# Minibinder changes across the strand face of a coral lachesin-like protein

The surface this binder covers is a sheet face on a lachesin-like protein from the coral Acropora, flanked by loops; the sequence shown may be a single domain. The binder is a 77-residue minibinder.

Target sequence: MPFTLYCLLFGILVFFPETDGANLTWNEPPPTQIVQAALNTVDHFSSTQLHEGTNNANLSWQFDLHALRFTSLAIFFGTTIIAGVGSSGFGPQPGFENQYGIDWISNQNFIRLIIFRVTFEQNGTYTCLVTAGQRTGFVSFRFESIVQVDVVDPALNNIIISSDVNVTAPAELTLNCSADGIPKPTITWVRLPVNTVVTMPLNITGEKDTGSYRCTADNGVGKPLTKDVFVDVQCDSSYG

Starting binder sequence: GRRLFLVILYDLDDDDDVYGTFFIYINDDNFSIQYVFDFDDRDDGIDVDDLSAEVFQRIDGQWVEITLEEFLEKLAQ

A model of the two together, with the target as the first chain:
């Protein structure tokens, strides 16, 4: 507790003087949350989803330096630097040229990280660290914008459907169907073989309703999944 | 683990120009330097007394300033 109070009081004193004359504005990406450490600032935090298998996915940052002079820019994946901008050039770090590309537009303070192929190995935190200084003196400031990238497999999987069912007419029958996928799939039902669209619950009126019913799960990504269930309709035995 | 440092070198003779910016990783046995900046062979002949440095260590998601002497001690280990 004493250390926490000490850091709070010291942070207030140092924090106010450090922010008055040395600010950067992050314009892109727009933050979902601003996270602030005691003596340092993480100016912006945002999150995004990327689909596994995507080619040439982009992360972009844009900022305004105001009165500050640009020193350098580094992009980190986790704690590993993957790309940078210096006075003599810009690009991915050695060993990352086949995974990332960089577009840097210095007069707009805009950088684009191009992820050539999104795999689950690209899931994680990307940090843009800008180092900038005052026009005079040997004092620099550090500004960070963090993007959490959640890599998802959008492909439909795990389609689960009601078991084959026996039902005595007349009845209302609800068949259940679900699947995993991103975005969450929509479920549609058809009566086979003609593919007549049906809705749940089914109005079971007689033996003509016996047959196979197909659930289709579709989230607009990739191939829809289907699964079939057989409904066996029986007449009331008292009708005999 | 691996510790991460940011070093900014200023050239005292060149009107407050940044001479170079370095990211340095220190492991148990060695260190590596990651490129972010312009650093050429001119520094082979530069006197260390003509440089000024800011050094920061990455600790718990924050850049914490340390002295150059402290950093050089960590490199020597």
């Amino acid at each position: 507790m004493p250390f926490t109070l000490y850091c709070l009081l010291f942070g207030i004193l140092v924090f106010f003087p450090e922010t008055d004359g040395a600010n950067l504005t992050w314009n892109e990406p727009p933050p979902t949350q601003i996270v602030q450490a005691a003596l340092n600032t993480v100016d912006h935090f945002s999150s995004t989803q990327l689909h596994e298998g995507t080619n040439n996915a982009n992360l972009s940052w844009q900022f305004d330096l105001h009165a500050l002079r640009f020193t350098s820019l580094a992009i980190f994946f986790g704690t590993t630097i993957i790309a940078g901008v210096g006075s003599s050039g810009f690009g991915p770090q050695p060993g990352f040229e086949n995974q990332y590309g960089i577009d840097w537009i210095s007069n707009q303070n805009f950088i684009r990280l191009i992820i050539f192929r999104v795999t689950f190995e690209q899931n994680g935190t990307y940090t843009c660290l800008v180092t900038a200084g005052q026009r005079t003196g040997f004092v620099s400031f550090r500004f960070e914008s963090i993007v959490q990238v959640d890599v998802v497999d959008p492909a439909l999987n795990n389609i689960i459907i009601s078991s084959d069912v026996n039902v005595t007419a007349p009845a209302e029958l609800t068949l259940n169907c679900s699947a995993d996928g991103i975005p969450k799939p929509t479920i549609t039902w058809v009566r086979l073989p003609v593919n007549t669209v049906v809705t749940m619950p089914l109005n079971i009126t007689g033996e003509k309703d016996t047959g196979s019913y197909r659930c289709t799960a579709d989230n607009g990504v990739g191939k829809p999944l289907t699964k079939d269930v057989f409904v066996d309709v029986q007449c009331d035995s008292s009708y005999g | 683990g691996r510790r991460l440092f940011l070093v900014i070198l200023y050239d005292l003779d060149d009107d407050d120009d940044v001479y170079g910016t370095f990211f340095i990783y220190i492991n148990d046995d060695n260190f590596s330097i990651q490129y972010v900046f312009d650093f050429d062979d001119r520094d082979d002949g530069i006197d260390v007394d003509d440089l000024s440095a800011e050094v920061f260590q990455r600790i718990d998601g924050q850049w914490v300033e340390i002295t150059l002497e402290e950093f050089l001690e960590k490199l020597a280990q």

The target's strands offer a greasy patch (Ala74, Phe76, Ile81, Leu129), a glycine-containing stretch (Gly84 to Gly86), and charged Arg69, Arg142 and Glu144. Its loops add polar Ser87, Ser88 and Gln93 on one side and Phe138 on the other. In the starting design, the binder's Phe23 sits on the greasy patch, Tyr10 and Leu12 lie against Phe138, and Arg58 pairs with Glu144.

Structures and outcomes alike are a prediction model's reading of the interface, not laboratory measurements. Each mutant is compared with the current lead, at first the starting design.

## 1. Mutant L12P + V36N + Q62E

Three binder positions change. Leu12, in a loop, lies against the target's Phe138; Val36, on strand 3, covers Gly84; Gln62, on strand 5, touches Ala37. Once these changes are made, the binder is predicted to grip the target far more loosely than the current lead does. The model settles on no reliable placement, so the new contacts cannot be read. One plausible contributor is Asn36, which puts a polar side chain where a nonpolar one was packed, but the three changes are not separated. The lead is unchanged.

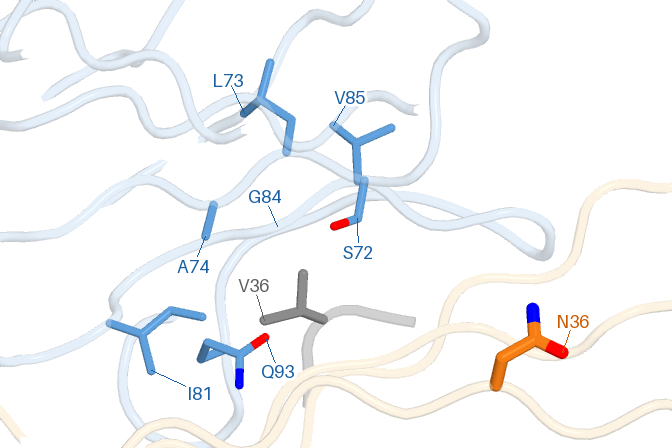
Close-up of V36N laid onto the earlier design's pose, with the old side chain gray, the new one orange and target residues, including Gly84 and Val85, in blue. Dashes in these pictures mark polar contacts in a single prediction; the text counts only contacts that most of the models share.

## 2. Mutant D16A + V36I + Q62R

Asp16, in a binder loop, hydrogen-bonds through its backbone to Arg69 and through its side chain to the backbone of Gly137, and also packs against Phe138. Val36 covers Gly84, and Gln62 touches Ala37. The combination likely makes the binder neither tighter nor looser than the current lead. Ala16 keeps only the Phe138 contact, Arg62 merely grazes Leu39, and Ile36 now covers Val85 as well as Gly84. The larger nonpolar side chain at 36 may offset what is lost elsewhere. The lead stays in place.

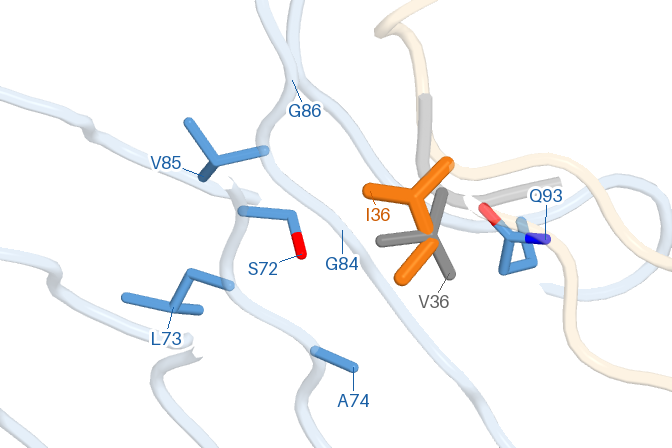
Close-up of V36I, with the target's Gly84, Val85 and neighboring residues.

## 3. Mutant R2E + D15P + S52V

Arg2 makes slight contact with the target's Thr79 and Thr80, Asp15 has no steady partner, and Ser52, on strand 4, only brushes Phe138. With R2E + D15P + S52V, predicted binding improves over the current lead. Pro15 now packs on Gly137 and Phe138, and Val52 settles against Phe138, while Glu2 still only grazes Thr79. Two nonpolar side chains beside an aromatic ring are a likely reason, though the credit is shared. This mutant becomes the current lead.

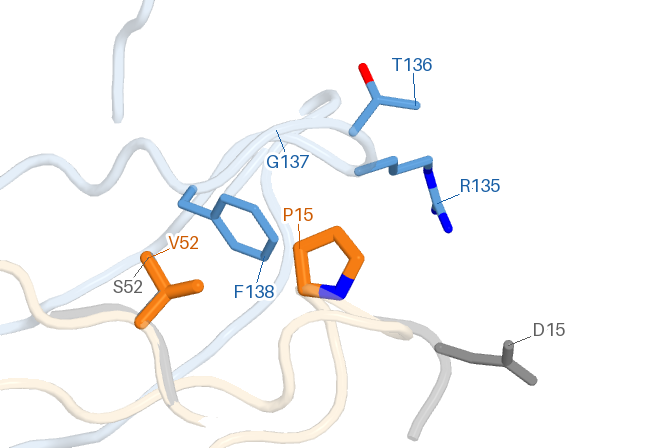
Close-up of D15P and S52V, with the old binder laid onto the new pose and the target's Gly137 and Phe138 shown.

## 4. Mutant L6E + F37Q + D38N

Leu6, on strand 1, packs on Arg142. Phe37, on strand 3, lies over Gly84, Gly89, Phe90 and Gly91, with a backbone hydrogen bond to Ser88. Asp38 hydrogen-bonds to Ser87 and packs on Gly86. The complex formed by the target and this mutant is likely looser than with the current lead. Glu6 gains a salt bridge with Arg142 and a hydrogen bond to Thr131, but Gln37 reaches only Gly86, Asn38 keeps only its bond to the Ser87 backbone, and the unchanged Tyr25 loses its contacts with Thr79 and Ile81. Those combined losses probably outweigh the new charge pair. The lead is kept.

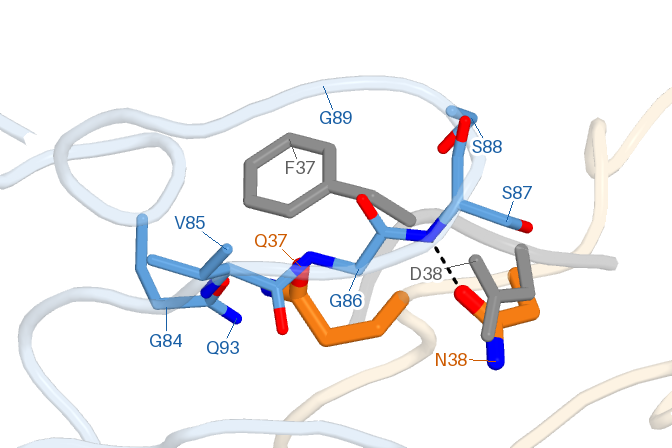
Close-up of F37Q and D38N, with the target's Gly86, Ser87 and Ser88 among the residues drawn.

## 5. Mutant T21V + F37Q

Thr21, on strand 2, packs on the target's Ser72; Phe37 covers the glycines and Phe90 as before. Once both changes are made, the binder is expected to grip the target more tightly than the current lead does. Val21 keeps the Ser72 contact. Gln37 now hydrogen-bonds to both the backbones and the side chains of Ser87 and Ser88, and Gln34 gains a hydrogen bond to Gln93. A polar amide plausibly suits the paired serines better than an aromatic ring, although T21V may contribute too. This mutant becomes the current lead.

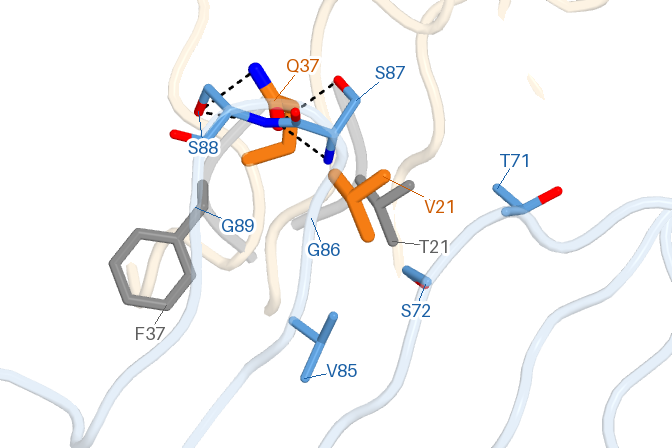
Close-up of F37Q and T21V, with the target's Ser72, Ser87 and Ser88 among the residues drawn.

## 6. Mutant F39D + Q57E + R58K

Phe39 and Gln57 have no steady target contact, while Arg58, on strand 4, forms a salt bridge with the target's Glu144. Together these changes likely make the binder a much looser one than the current lead. Lys58 preserves the salt bridge, as its positive charge allows. Gln37 loses its hydrogen bonds to the backbones of Ser87 and Ser88, and Glu54 no longer packs on Val139. These modest losses do not fully explain so large a drop. The lead is unchanged.

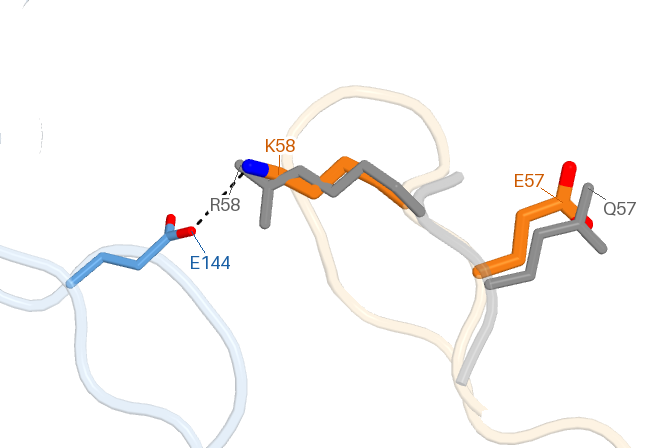
Close-up of R58K and Q57E beside the target's Glu144.

## 7. Mutant L6E + F23I

Leu6 packs on Arg142, and Phe23, on strand 2, covers Ala74, Phe76, Ile81 and Leu129. With L6E + F23I, predicted binding deteriorates sharply versus the current lead. Glu6 again pairs with Arg142 and bonds to Thr131, but Ile23 keeps only Phe76. Elsewhere Leu12 leaves Phe138 and Tyr25 loses its hydrogen bonds, while Leu4 gains Phe76 and Val36 gains Ser72. Isoleucine, smaller and not aromatic, probably covers the greasy patch poorly, though L6E is not ruled out as a cause. The lead stays in place.

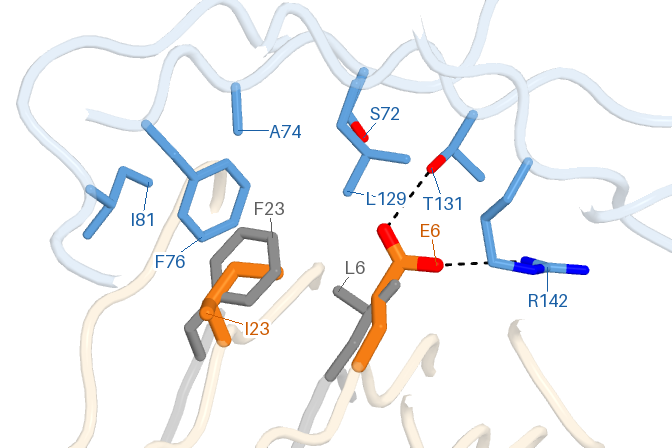
Close-up of F23I and L6E, with the target's Phe76, Leu129, Thr131 and Arg142 among the residues drawn.

## 8. Mutant Y10F + V36K + Q37L

Tyr10 packs on Phe138, Val36 covers Gly84 and Val85, and Gln37 holds Ser87 and Ser88 through hydrogen bonds. The complex formed by the target and this mutant is likely far looser than with the current lead. The binder shifts on the surface. Phe10 keeps Phe138, but Lys36 finds no steady partner, and Leu37 packs on Ser72 and Gly84 without the serine hydrogen bonds. A charged side chain at 36 and a nonpolar one at 37 both seem mismatched to their surroundings; the blame cannot be divided. The lead is kept.

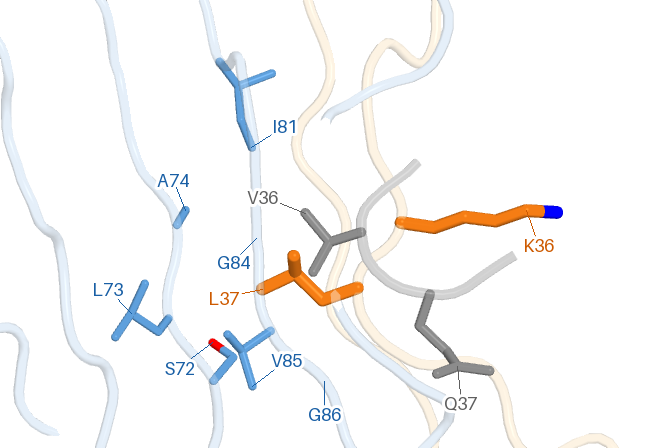
Close-up of Q37L and V36K, with the target's Ser72, Gly84 and Val85 among the residues drawn.

## 9. Mutant Y35R + F39D + L51Y

Tyr35, on strand 3, contacts Gln93 through a backbone hydrogen bond; Phe39 and Leu51 have no steady contact. Once these changes are made, the binder is predicted to grip the target about as tightly as the current lead does. Arg35 keeps the backbone bond, and Asp39 and Tyr51 remain without partners. Gln37 gains some contacts and loses another, while Leu12 and Gln34 each lose one. Because residue 35 holds on by its backbone, its side chain may matter less here. The lead is unchanged.

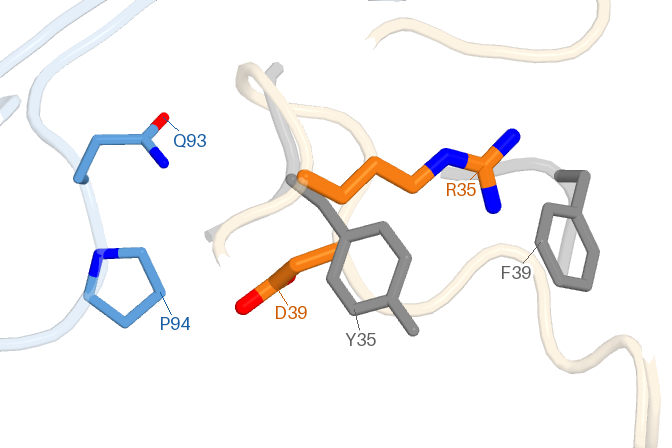
Close-up of Y35R and F39D near the target's Gln93 and Pro94.

## 10. Mutant E2L + L6E + Q34S

Glu2 grazes Thr79, Leu6 packs on Arg142, and Gln34 packs on Ile81 and hydrogen-bonds to Gln93. The three changes likely make the binder neither tighter nor looser than the current lead. Leu2 still grazes Thr79, Glu6 forms its salt bridge with Arg142 and bond to Thr131, and Ser34 only skims Ile81 and Gln93. The charge pair may compensate for the shorter side chain at 34. The lead stays in place.

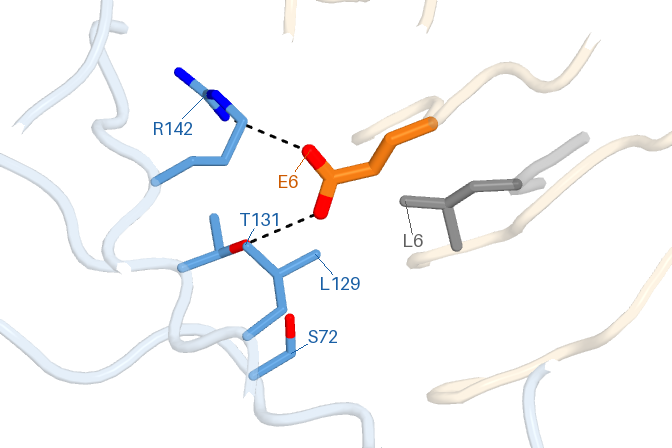
Close-up of L6E, with the target's Thr131 and Arg142 among the residues drawn.

## 11. Mutant L6E + Y35R

Leu6 packs on Arg142, and Tyr35 makes its backbone bond to Gln93. With L6E + Y35R, predicted binding deteriorates greatly versus the current lead. Both positions look satisfied: Glu6 pairs with Arg142 and bonds to Thr131, and Arg35 keeps the backbone bond. The damage appears elsewhere, as Tyr25 loses its hydrogen bonds to Thr79 and Ile81 and Leu12 leaves Phe138. Losing Tyr25's anchoring is a likely factor, but the contacts do not show why this pair provokes it, since each change is tolerated in another combination. The lead is kept.

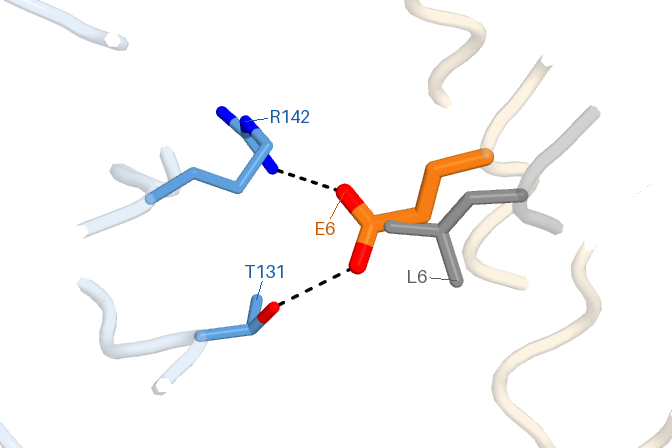
Close-up of L6E beside the target's Thr131 and Arg142.

## 12. Mutant E2L + Q34S

Glu2 grazes Thr79; Gln34 packs on Ile81 and bonds to Gln93. The complex formed by the target and this mutant is likely no different in tightness from that of the current lead. Leu2 still grazes Thr79, and Ser34 has only slight contact with Ile81 and Gln93. The Gln34 contacts therefore seem dispensable in this pairing. Since mutant 10 adds only L6E to these two changes and also holds level, L6E appears close to neutral in that setting. The lead is unchanged.

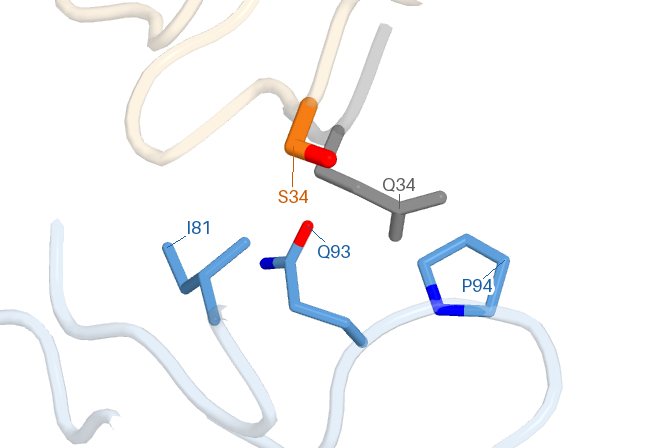
Close-up of Q34S near the target's Ile81, Gln93 and Pro94.

## 13. Mutant I8V + D16E + Y25F

Ile8 lightly touches Thr71, Thr131 and Ser140. Asp16 now forms a salt bridge with Arg69, and Tyr25 packs on Ile81 while its side chain hydrogen-bonds to the backbones of Thr79 and Ile81. Once these changes are made, the binder is expected to grip the target far more loosely than the current lead does. Val8 keeps light contacts, and Glu16 pairs with both Arg69 and Arg135. Phe25 still packs on Ile81 but, lacking the hydroxyl, loses both hydrogen bonds, a likely part of the cause. The binder also shifts. The lead stays in place.

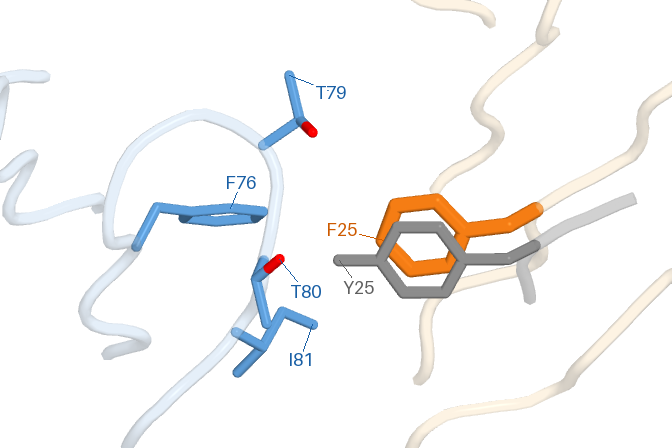
Close-up of Y25F, with the target's Thr79 and Ile81 among the residues drawn.

## 14. Mutant V21T + Q37F + V52T

Val21 packs on Ser72, Gln37 hydrogen-bonds to Ser87 and Ser88, and Val52 packs on Phe138. This combination likely makes the binder a looser one than the current lead. Thr21 and Thr52 keep their contacts, but Phe37 only skims the stretch from Gly86 to Gly89. Its side chain cannot hydrogen-bond to the serines, which probably contributes. The lead is kept.

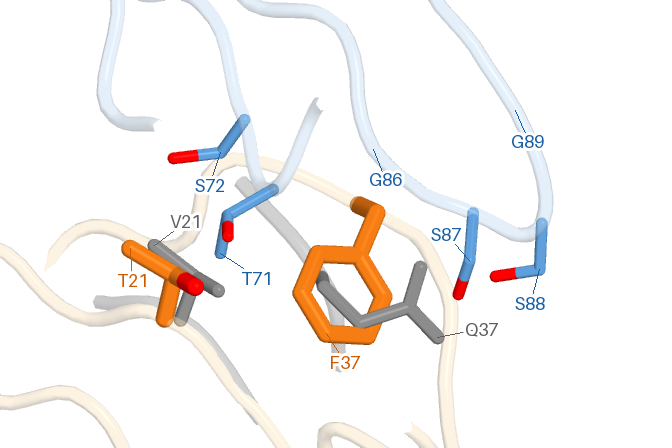
Close-up of Q37F and V21T, with the target's Ser72, Ser87 and Ser88 among the residues drawn.

## 15. Mutant F23I + Y25T + Y35R

Phe23 covers the greasy patch, Tyr25 packs on Ile81 and bonds to the backbones of Thr79 and Ile81, and Tyr35 makes its backbone bond to Gln93. With F23I + Y25T + Y35R, predicted binding deteriorates heavily versus the current lead. Ile23 keeps Phe76 and Ile81 but loses Ala74 and Leu129, Thr25 touches nothing steadily, and Arg35 retains the backbone bond. The binder shifts. Two smaller side chains in the middle of the interface probably leave it poorly covered. The lead is unchanged.

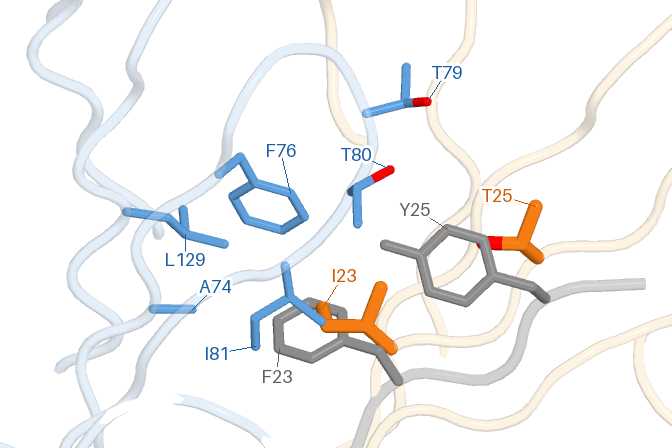
Close-up of F23I and Y25T, with the target's Ala74, Phe76, Ile81 and Leu129 among the residues drawn.

## The best design

The overall best is mutant 5, which carries R2E, D15P, S52V, T21V and F37Q relative to the start. It is predicted to bind better than the starting design.

Final binder sequence: GERLFLVILYDLDDPDDVYGVFFIYINDDNFSIQYVQDFDDRDDGIDVDDLVAEVFQRIDGQWVEITLEEFLEKLAQ

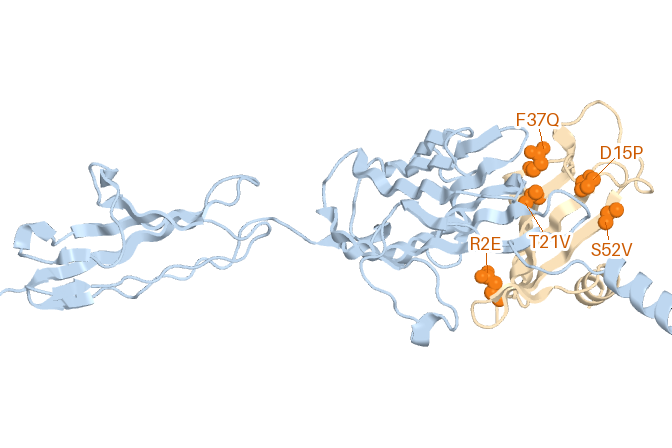
The whole final complex, with the target pale blue, the binder pale orange and the side chains that differ from the start shown as orange spheres.

## What this target wants from a binder

The predictions favor a large aromatic side chain at binder position 23, over Ala74, Phe76, Ile81 and Leu129; both mutants with isoleucine there fall far behind, though always alongside other changes. Position 25 favors tyrosine, which combines packing with hydrogen bonds; the phenylalanine and threonine mutants both do much worse, again in combinations.

Position 36 favors a nonpolar side chain against Gly84 and Val85: isoleucine is tolerated, while the mutants with asparagine or lysine drop sharply. At position 37, glutamine suits Ser87 and Ser88 when it actually reaches them, as it does in the best design but not in mutant 4. Near Phe138, proline at 15 and valine at 52 are favored as part of a winning set, not individually proven.

Other positions are more forgiving. Serine at 34 is tolerated, and so is arginine at 35 in one combination. Glutamate at 6 pairs with Arg142 yet never accompanies a gain, so a new salt bridge alone is a poor guide. Lysine at 58 keeps the pairing with Glu144, but its mutant fares badly for unclear reasons, so arginine is the safer choice. Above all, the predictions advise against shrinking the aromatic center or placing charge against the glycine-containing strand.